The surface covered by this nanobody, on a Pca regulon regulatory protein from Actinomycetes, is made largely of loops, with short stretches of strand and helix beside them. It presents nonpolar side chains, scattered charges and exposed backbone. The structures and binding effects described here all come from computation, and none has been measured.

The target sequence is: MHMADDKHDVGGAEGAPPSILAKAFVVIGAFNERDRVLTLTQISRKTGLPKSTVHRLLQRLGELDVIEEHGAGYRLGIRLLQLVSSMPVDGMREVALPHLAQLQAWSKESVHFGVLRGNEVVVLQALFAVDHERPIGEVGTRIPAHLSAMGRAMMAYLPENELTELLAGPLVGLTPRSVTDPVQIHEELKRVRVSGAAIQKDGVVLGLGNIAAPVLIKGRPMGAIAVQFDTSKQVSESMINAVKLTAHRISRDTAQMLSQGRADLFPFDD

The starting nanobody is: QVQLVESGGGLVQPGRSLRLSCAASGYPIPDYPMAWYRQAPGKQRELVASILEEDRISYADSVKGRFTISRDNGKNTVYLQMNSLKPEDTAVYYCNVFGQRYWGQGTQVTVSS

Modelled complex:
């Protein structure tokens, strides 16, 4: 996704306008859990695209069942469900969901499941607490791995060469409390390997923390789960243990599906 | 894939203001997490300000109250308004999209008498 080489513009050398394909995905991206139905005007405002452009895109996307009309507005169409269900990560989401639901119900906190992609954690499933007005970590959210509890939980179990590669690039921070020193990161990973859980506070958003544990298959981190908490609260031993137990149950169920020849449902390459 | 270009730097006297722009091309960036960083000669690159959603902004202590980060989705641009500039603000300023592993050219800000 990220390696920007900025030049194959046929019409001009600099600043070519986004392709129609890119614009279509921007329109699709205007929708989220808070904005499931949007009017033409709302989509134009959110995306910065002219109303006439958005209108043409909505017609074309509607012909493909990617967008559909709903009331006075639009919503994402059913074809996207088919596409998402064929993704290799879908099996891990399905295994994780009932365990996340139990953890959410017990903890009353927001809970997440994510995977490592390059140097980022990508959230694949989230269940939000009722009283979290604007939680971070909706499905599809990308978080720098070195700053996230889920990322650290997985990084602690990576082979040394993969960990070195992940940490080789610039280690950006997002708050004044972000830990960006590779020496400090390695020390935190050592603690994760001992305790089985990663705890981060304030490193992604001030006032928010996460307790995470890895989903391990034969020692390889295939994903992680987390509980998100307000940092005014104390982290309890019972919460840490619940997170670890939940990750273990997901690991067990994932391993069972792999032993039954269902590896095609998971992002495991070897 | 997002391509980012920083602009708006320059030479100014202490106490003056500058407005930096971070323009995205190739892919509009509505609601994408963005941050401004700076690197002074001989120092490590440091966070200046971040915007995750319009209501979740963080500032480095050294710039809080003087700098303001904002976003204009219609122009596909994130801004850094820098008021009451001081010599210690002298640096190359970079913007970055959340999680991107490489840096652009940046824009030089020099604050001196």
């Amino acid at each position: 996704m990220h390696m920007a080489d900025d030049k194959h513009d046929v019409g001009g050398a600099e600043g070519a306008p986004p392709s129609i394909l890119a614009k279509a995905f921007v329109v699709i991206g205007a929708f989220n859990e808070r904005d499931r139905v949007l009017t033409l005007t709302q989509i134009s405002r959110k995306t910065g695209l002219p109303k006439s452009t958005v209108h043409r895109l909505l017609q074309r996307l509607g012909e493909l069942d990617v967008i559909e009309e709903h009331g006075a507005g639009y919503r994402l169409g059913i074809r996207l469900l088919q596409l998402v269900s064929s993704m290799p990560v879908d099996g891990m989401r399905e295994v994780a969901l009932p365990h996340l639901a139990q953890l959410q119900a017990w903890s009353k906190e927001s809970v997440h499941f994510g995977v490592l992609r390059g140097n980022e954690v990508v959230v694949l499933q989230a269940l939000f607490a009722v009283d979290h007005e604007r939680p971070i970590g909706e499905v599809g959210t990308r978080i720098p791995a070195h700053l996230s509890a889920m990322g650290r939980a997985m990084m602690a179990y990576l082979p040394e060469n993969e960990l070195t590669e992940l940490l080789a690039g610039p280690l950006v921070g997002l708050t004044p409390r972000s830990v960006t020193d590779p020496v400090q990161i390695h020390e935190e990973l050592k603690r994760v390997r001992v305790s089985g859980a990663a705890i981060q506070k304030d490193g992604v958003v001030l006032g928010l923390g996460n307790i995470a544990a890895p989903v391990l298959i034969k020692g390889r981190p295939m994903g992680a789960i987390a509980v998100q908490f307000d940092t005014s609260k104390q982290v309890s031993e019972s919460m840490i243990n619940a997170v670890k137990l939940t990750a273990h149950r997901i690991s067990r169920d994932t391993a069972q599906m792999l032993s039954q020849g269902r590896a095609d449902l998971f992002p495991f390459d070897d | 894939q997002v391509q980012l270009v920083e602009s708006g730097g320059g030479l100014v006297q202490p106490g003056r203001s500058l407005r930096l722009s971070c323009a995205a091309s190739g892919y509009p960036i509505p609601d994408y997490p963005m941050a401004w960083y700076r690197q002074a000669p001989g120092k490590q690159r440091e966070l200046v300000a971040s915007i995750l959603e319009e209501d979740r902004i963080s500032y480095a202590d050294s710039v809080k109250g003087r700098f303001t980060i904002s976003r204009d989705n219609g122009k596909n641009t994130v801004y850094l308004q820098m008021n009451s500039l001081k010599p210690e603000d002298t640096a190359v300023y970079y913007c970055n999209v959340f999680g991107q592993r490489y840096w652009g050219q940046g824009t030089q800000v020099t604050v001196s008498s």

Residues are numbered sequentially along each chain, without an antibody numbering scheme. Each variant is made from the best design so far, called the parent sequence, and is compared with it.

The first variant carries S50W in CDR2, where the serine lies against target L174 and hydrogen-bonds to its backbone. In the prediction, S50W appears to compromise binding, and the starting design remains the parent. The variant cannot be placed on the target with confidence, so its contacts are unknown. An indole may be too large for a site that accommodates a hydroxyl.

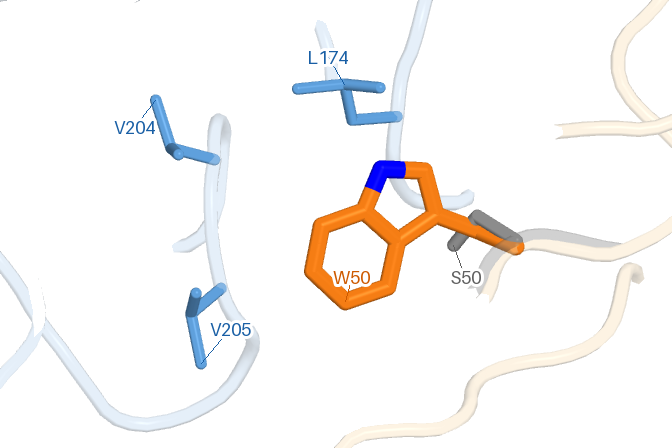
S50W is laid onto the earlier pose near target L174, V204 and V205, with the old side chain gray, the new one orange and target residues blue. These views use one predicted model apiece and draw its polar contacts as dashes; the text goes by what most predictions agree on, which may be fewer bonds.

F98S changes a CDR3 phenylalanine that rests on target R142, I143, P144 and L174. After F98S, the predicted affinity is higher, and the mutation is carried forward. The serine keeps the contact with P144 and hydrogen-bonds to target E120, while the binder shifts and its P33 meets target L174. A polar partner for the carboxylate, together with the new seating, seems to be worth more than the ring's broad contact.

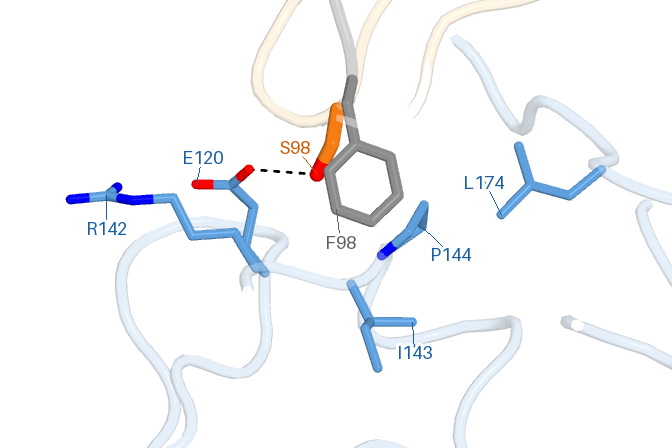
F98S is shown with target E120, R142, I143, P144 and L174.

D31N removes the charge from a CDR1 aspartate that only grazes target N32. Engineered into the parent sequence, the mutation is predicted to leave binding much as it was, and it is not retained. The asparagine is just as peripheral. Binder E53 gains hydrogen bonds to target T141 and the backbone of G137 and E138, while binder P33 leaves target L174, changes that may offset one another.

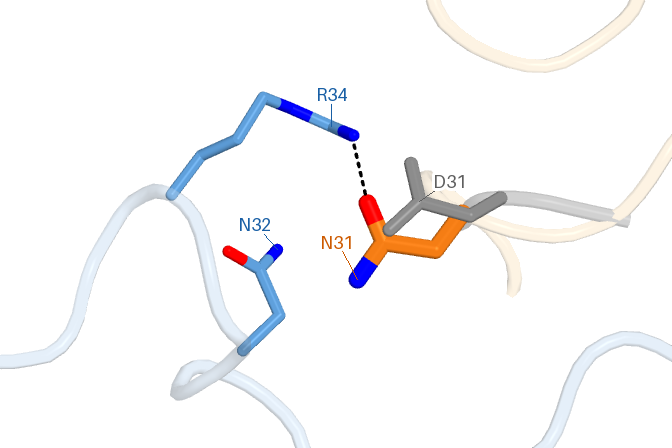
D31N is shown with target N32 and R34.

Y32R replaces the neighbouring CDR1 tyrosine, which lies against target R142 and hydrogen-bonds to it. When Y32R is put into the binder, computed affinity rises, and this variant becomes the parent. The arginine forms a salt bridge with target E120, which probably outweighs the cost of sitting near the positive R142. The pose also moves, bringing the binder's framework against target A13 and E14 while giving up some contact with target V172 and T175.

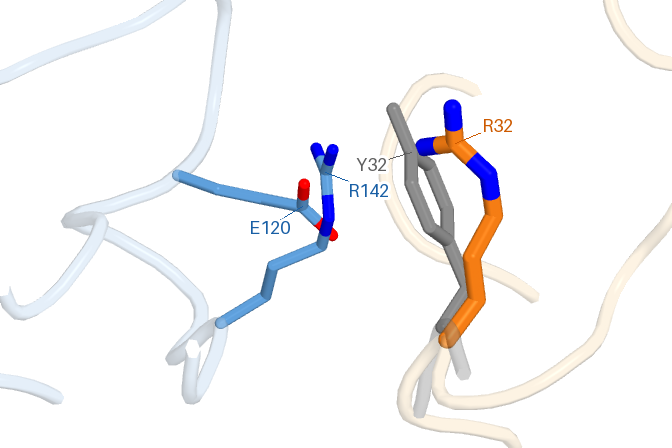
Y32R is shown with target E120 and R142, the old binder laid onto the new pose.

G99I adds a branched side chain at a CDR3 glycine that scarcely reaches target N119. The G99I variant is predicted to bind far less avidly than the parent sequence and is set aside. The isoleucine touches target P144, but the binder shifts, losing the salt bridge from its E54 to target K46 and hydrogen bonds to the target backbone at A13 and V172. The added bulk may prevent the loop from seating as before.

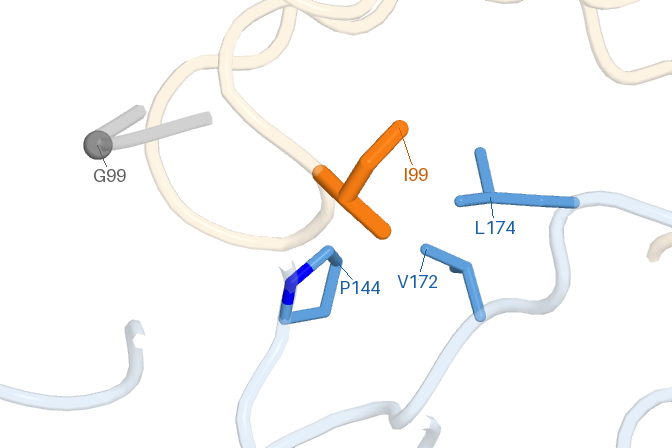
G99I is shown with target P144, V172 and L174, the old binder laid onto the new pose.

D31N is now made in the parent containing R32, where the aspartate lightly brushes target R142. In the model, D31N appears to boost binding, and it is kept. N31 makes a backbone-to-backbone hydrogen bond with R142. In the adjusted pose, binder R32, Y37 and E53 settle against target R142, V172 and I136 respectively, though contacts with target A13 are lost. The same mutation was neutral earlier, so its value seems to depend on how Y32R positions CDR1 beside the target strand.

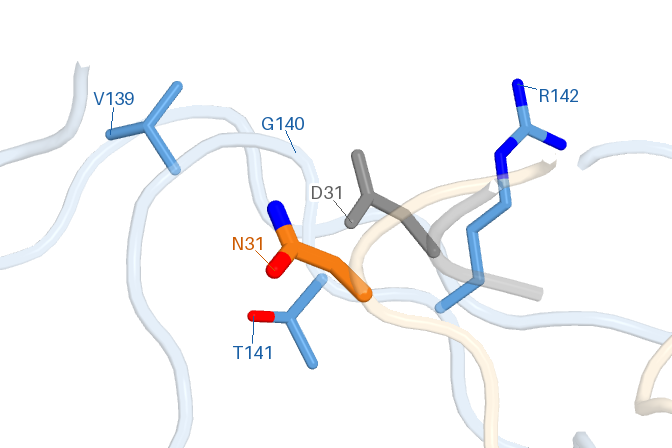
D31N is shown with target V139, G140, T141 and R142.

R101G removes a CDR3 side chain that hydrogen-bonds to the backbone of target E165, in a helix. After R101G, the modelled affinity is much lower, so the arginine stays. Glycine makes no lasting contact, and the shifted binder also loses the bond between its S98 and target E120. The arginine plausibly anchors CDR3, and glycine's flexibility may compound its loss.

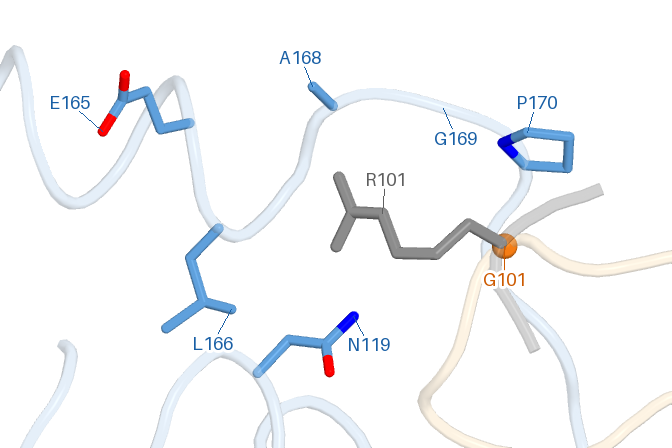
R101G is shown with target N119, E165, L166, A168, G169 and P170.

D55G alters a CDR2 aspartate that engages target R134 through a salt bridge, a backbone hydrogen bond and close packing. Introduced into the parent sequence, the mutation roughly preserves predicted binding, and it is not adopted. The glycine has no steady partner, and the contacts do not readily explain why so little changes. An exposed salt bridge may contribute little because water competes for both charges.

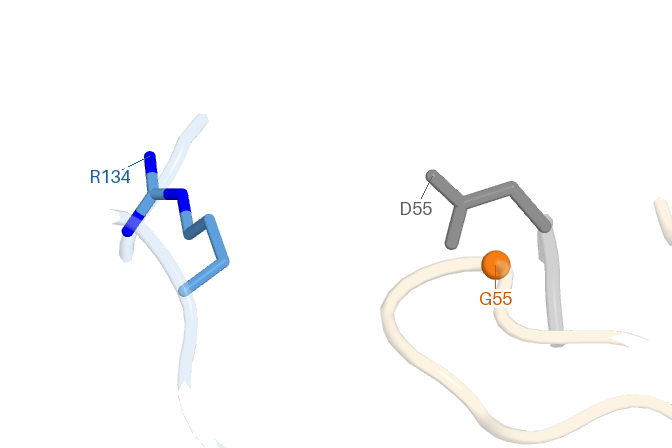
D55G is shown with target R134.

R56Y and S58Y come together in CDR2. The arginine hydrogen-bonds to the backbone of target R134, near its like charge, and lies against R134, I136 and V205, while the serine touches target T175. With both tyrosines in the binder, predicted affinity rises, and the pair is carried forward. Y56 keeps the backbone bond and the contacts with I136 and V205, and Y58 reaches target P176 and L206 as the pose shifts. Either added nonpolar contact or relief of repulsion could be responsible, and this variant cannot separate them.

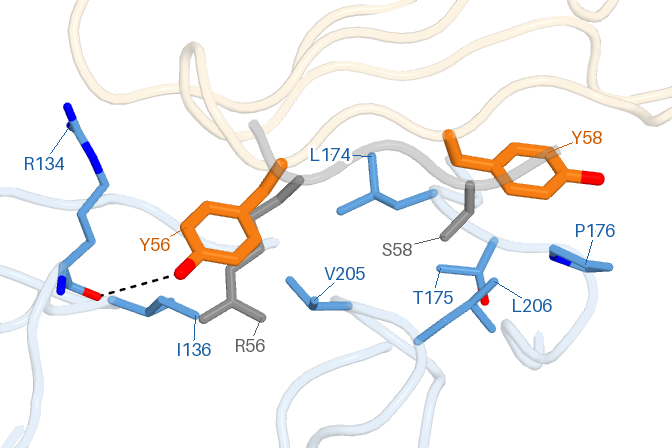
R56Y and S58Y are shown with target R134, I136, T175, P176, V205 and L206.

G99P returns to the CDR3 glycine, now in faint contact with target N119 and E120. The G99P variant is expected to bind much less avidly than the parent sequence, which keeps its glycine. Proline sits against both target residues, so lost contact does not account for the drop. Since isoleucine also fares badly, the loop may need the small size or backbone freedom of glycine.

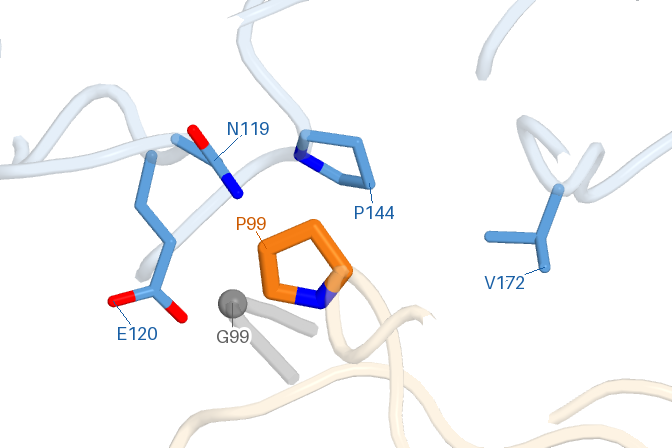
G99P is shown with target N119, E120, P144 and V172.

R101H puts a shorter side chain in place of the CDR3 arginine bonded to the backbone of target E165. By computation, R101H appears to weaken binding, and the parent is unchanged. Histidine bonds instead to the backbone of target A168 and touches A168 and G169, while binder S98 slips off target P144. The substitute bond may explain why the penalty is milder than with glycine, but arginine's reach and charge seem better suited here.

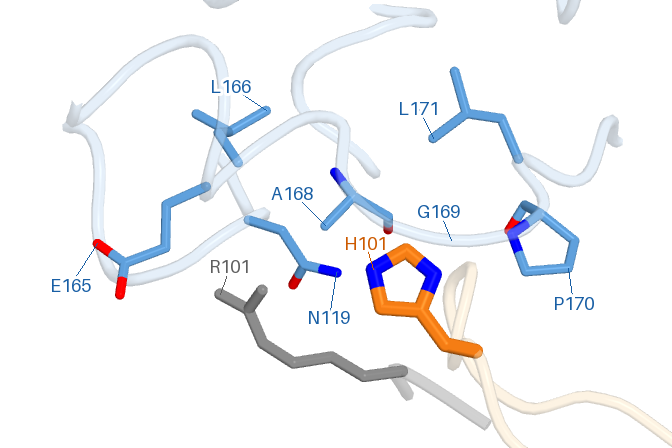
R101H is shown with target E165, A168, G169 and their neighbours.

A35L and S50W are combined next. The CDR1 alanine hardly meets target V172 and G173, and the CDR2 serine still touches target L174 and bonds to its backbone. After both mutations, the computed affinity is lower, and neither is kept. Both new side chains lie against L174, and W50 retains the backbone bond, but binder P33, L47 and Y58 lose contact with target P144, T175 and L206 respectively. Crowding around L174 would fit both variants containing W50, although the leucine's share is unknown.

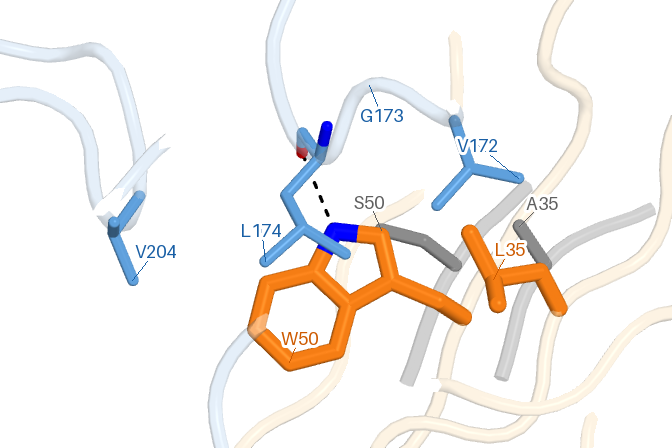
A35L and S50W are shown with target V172, G173, L174 and V204.

Y56R is paired with Y102F. In CDR2, Y56 bonds to the backbone of target R134 and covers I136 and V205, whereas Y102 in CDR3 only skims target P170. Built into the parent sequence, the pair leaves modelled binding about the same and is not retained. Although the pose shifts, arginine makes the same contacts as Y56, and F102 remains marginal. Unless the two mutations cancel, this suggests that the earlier gain from the paired tyrosines owes more to position 58.

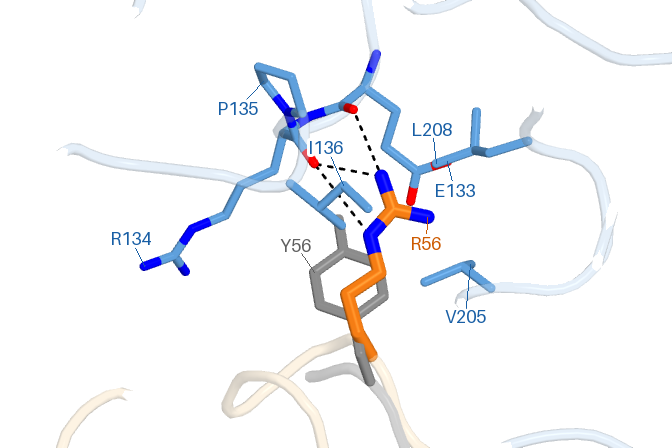
Y56R is shown with target R134, I136, V205 and their neighbours.

Y58Q exchanges the CDR2 ring lying on target P176 and L206 for a flexible amide. When Y58Q is put into the binder, expected affinity falls, and the tyrosine stays. Glutamine hydrogen-bonds to the backbone of target V204 but gives up the ring's contacts, and in the shifted pose binder R32 and S98 fit less closely against target E120 and P144. The proline and leucine patch apparently favors a broad aromatic face over an added hydrogen bond.

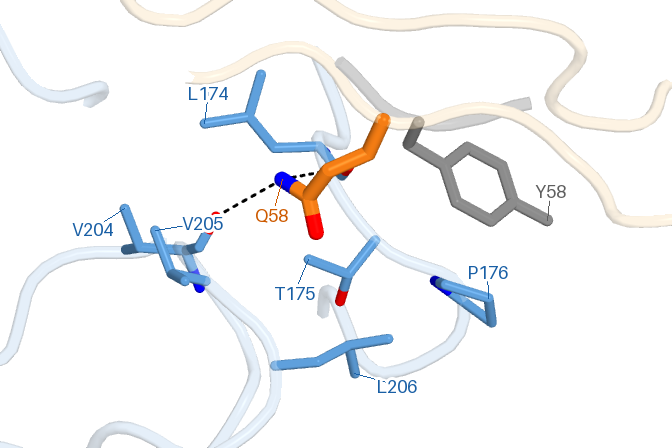
Y58Q is shown with target L174, T175, P176, V204, V205 and L206.

The best design overall carries D31N, Y32R, R56Y, S58Y and F98S. It is predicted to bind far better than the starting nanobody, and its interface is modelled with confidence.

Its sequence is: QVQLVESGGGLVQPGRSLRLSCAASGYPIPNRPMAWYRQAPGKQRELVASILEEDYIYYADSVKGRFTISRDNGKNTVYLQMNSLKPEDTAVYYCNVSGQRYWGQGTQVTVSS

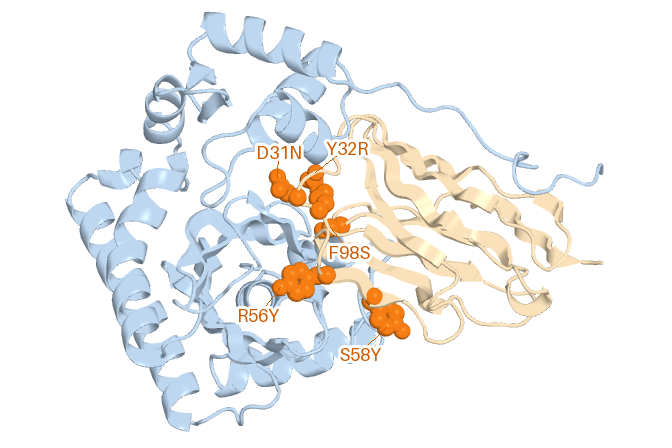
The final complex shows the target in pale blue and the binder in pale orange, with side chains that differ from the start as orange spheres.

The predictions favor a binder that meets target E120 with complementary polar groups, an arginine at position 32 and a small hydroxyl at 98. With that arginine present, they favor a neutral asparagine at 31, whose backbone pairs with target R142. They also favor an aromatic side chain at 58 over target P176 and L206, and an arginine at 101 long enough to reach the backbone of target E165. Binder P33, Y37, L47 and a small S50 hold the target loop around L174.

Position 56 appears to accept tyrosine or arginine, and the salt bridge from position 55 seems dispensable. The changes to avoid, according to the predictions, are adding bulk around position 50, shortening R101, trading the ring at 58 for an amide, and replacing G99 with a bulky or rigid residue, even where the replacement makes new contacts of its own.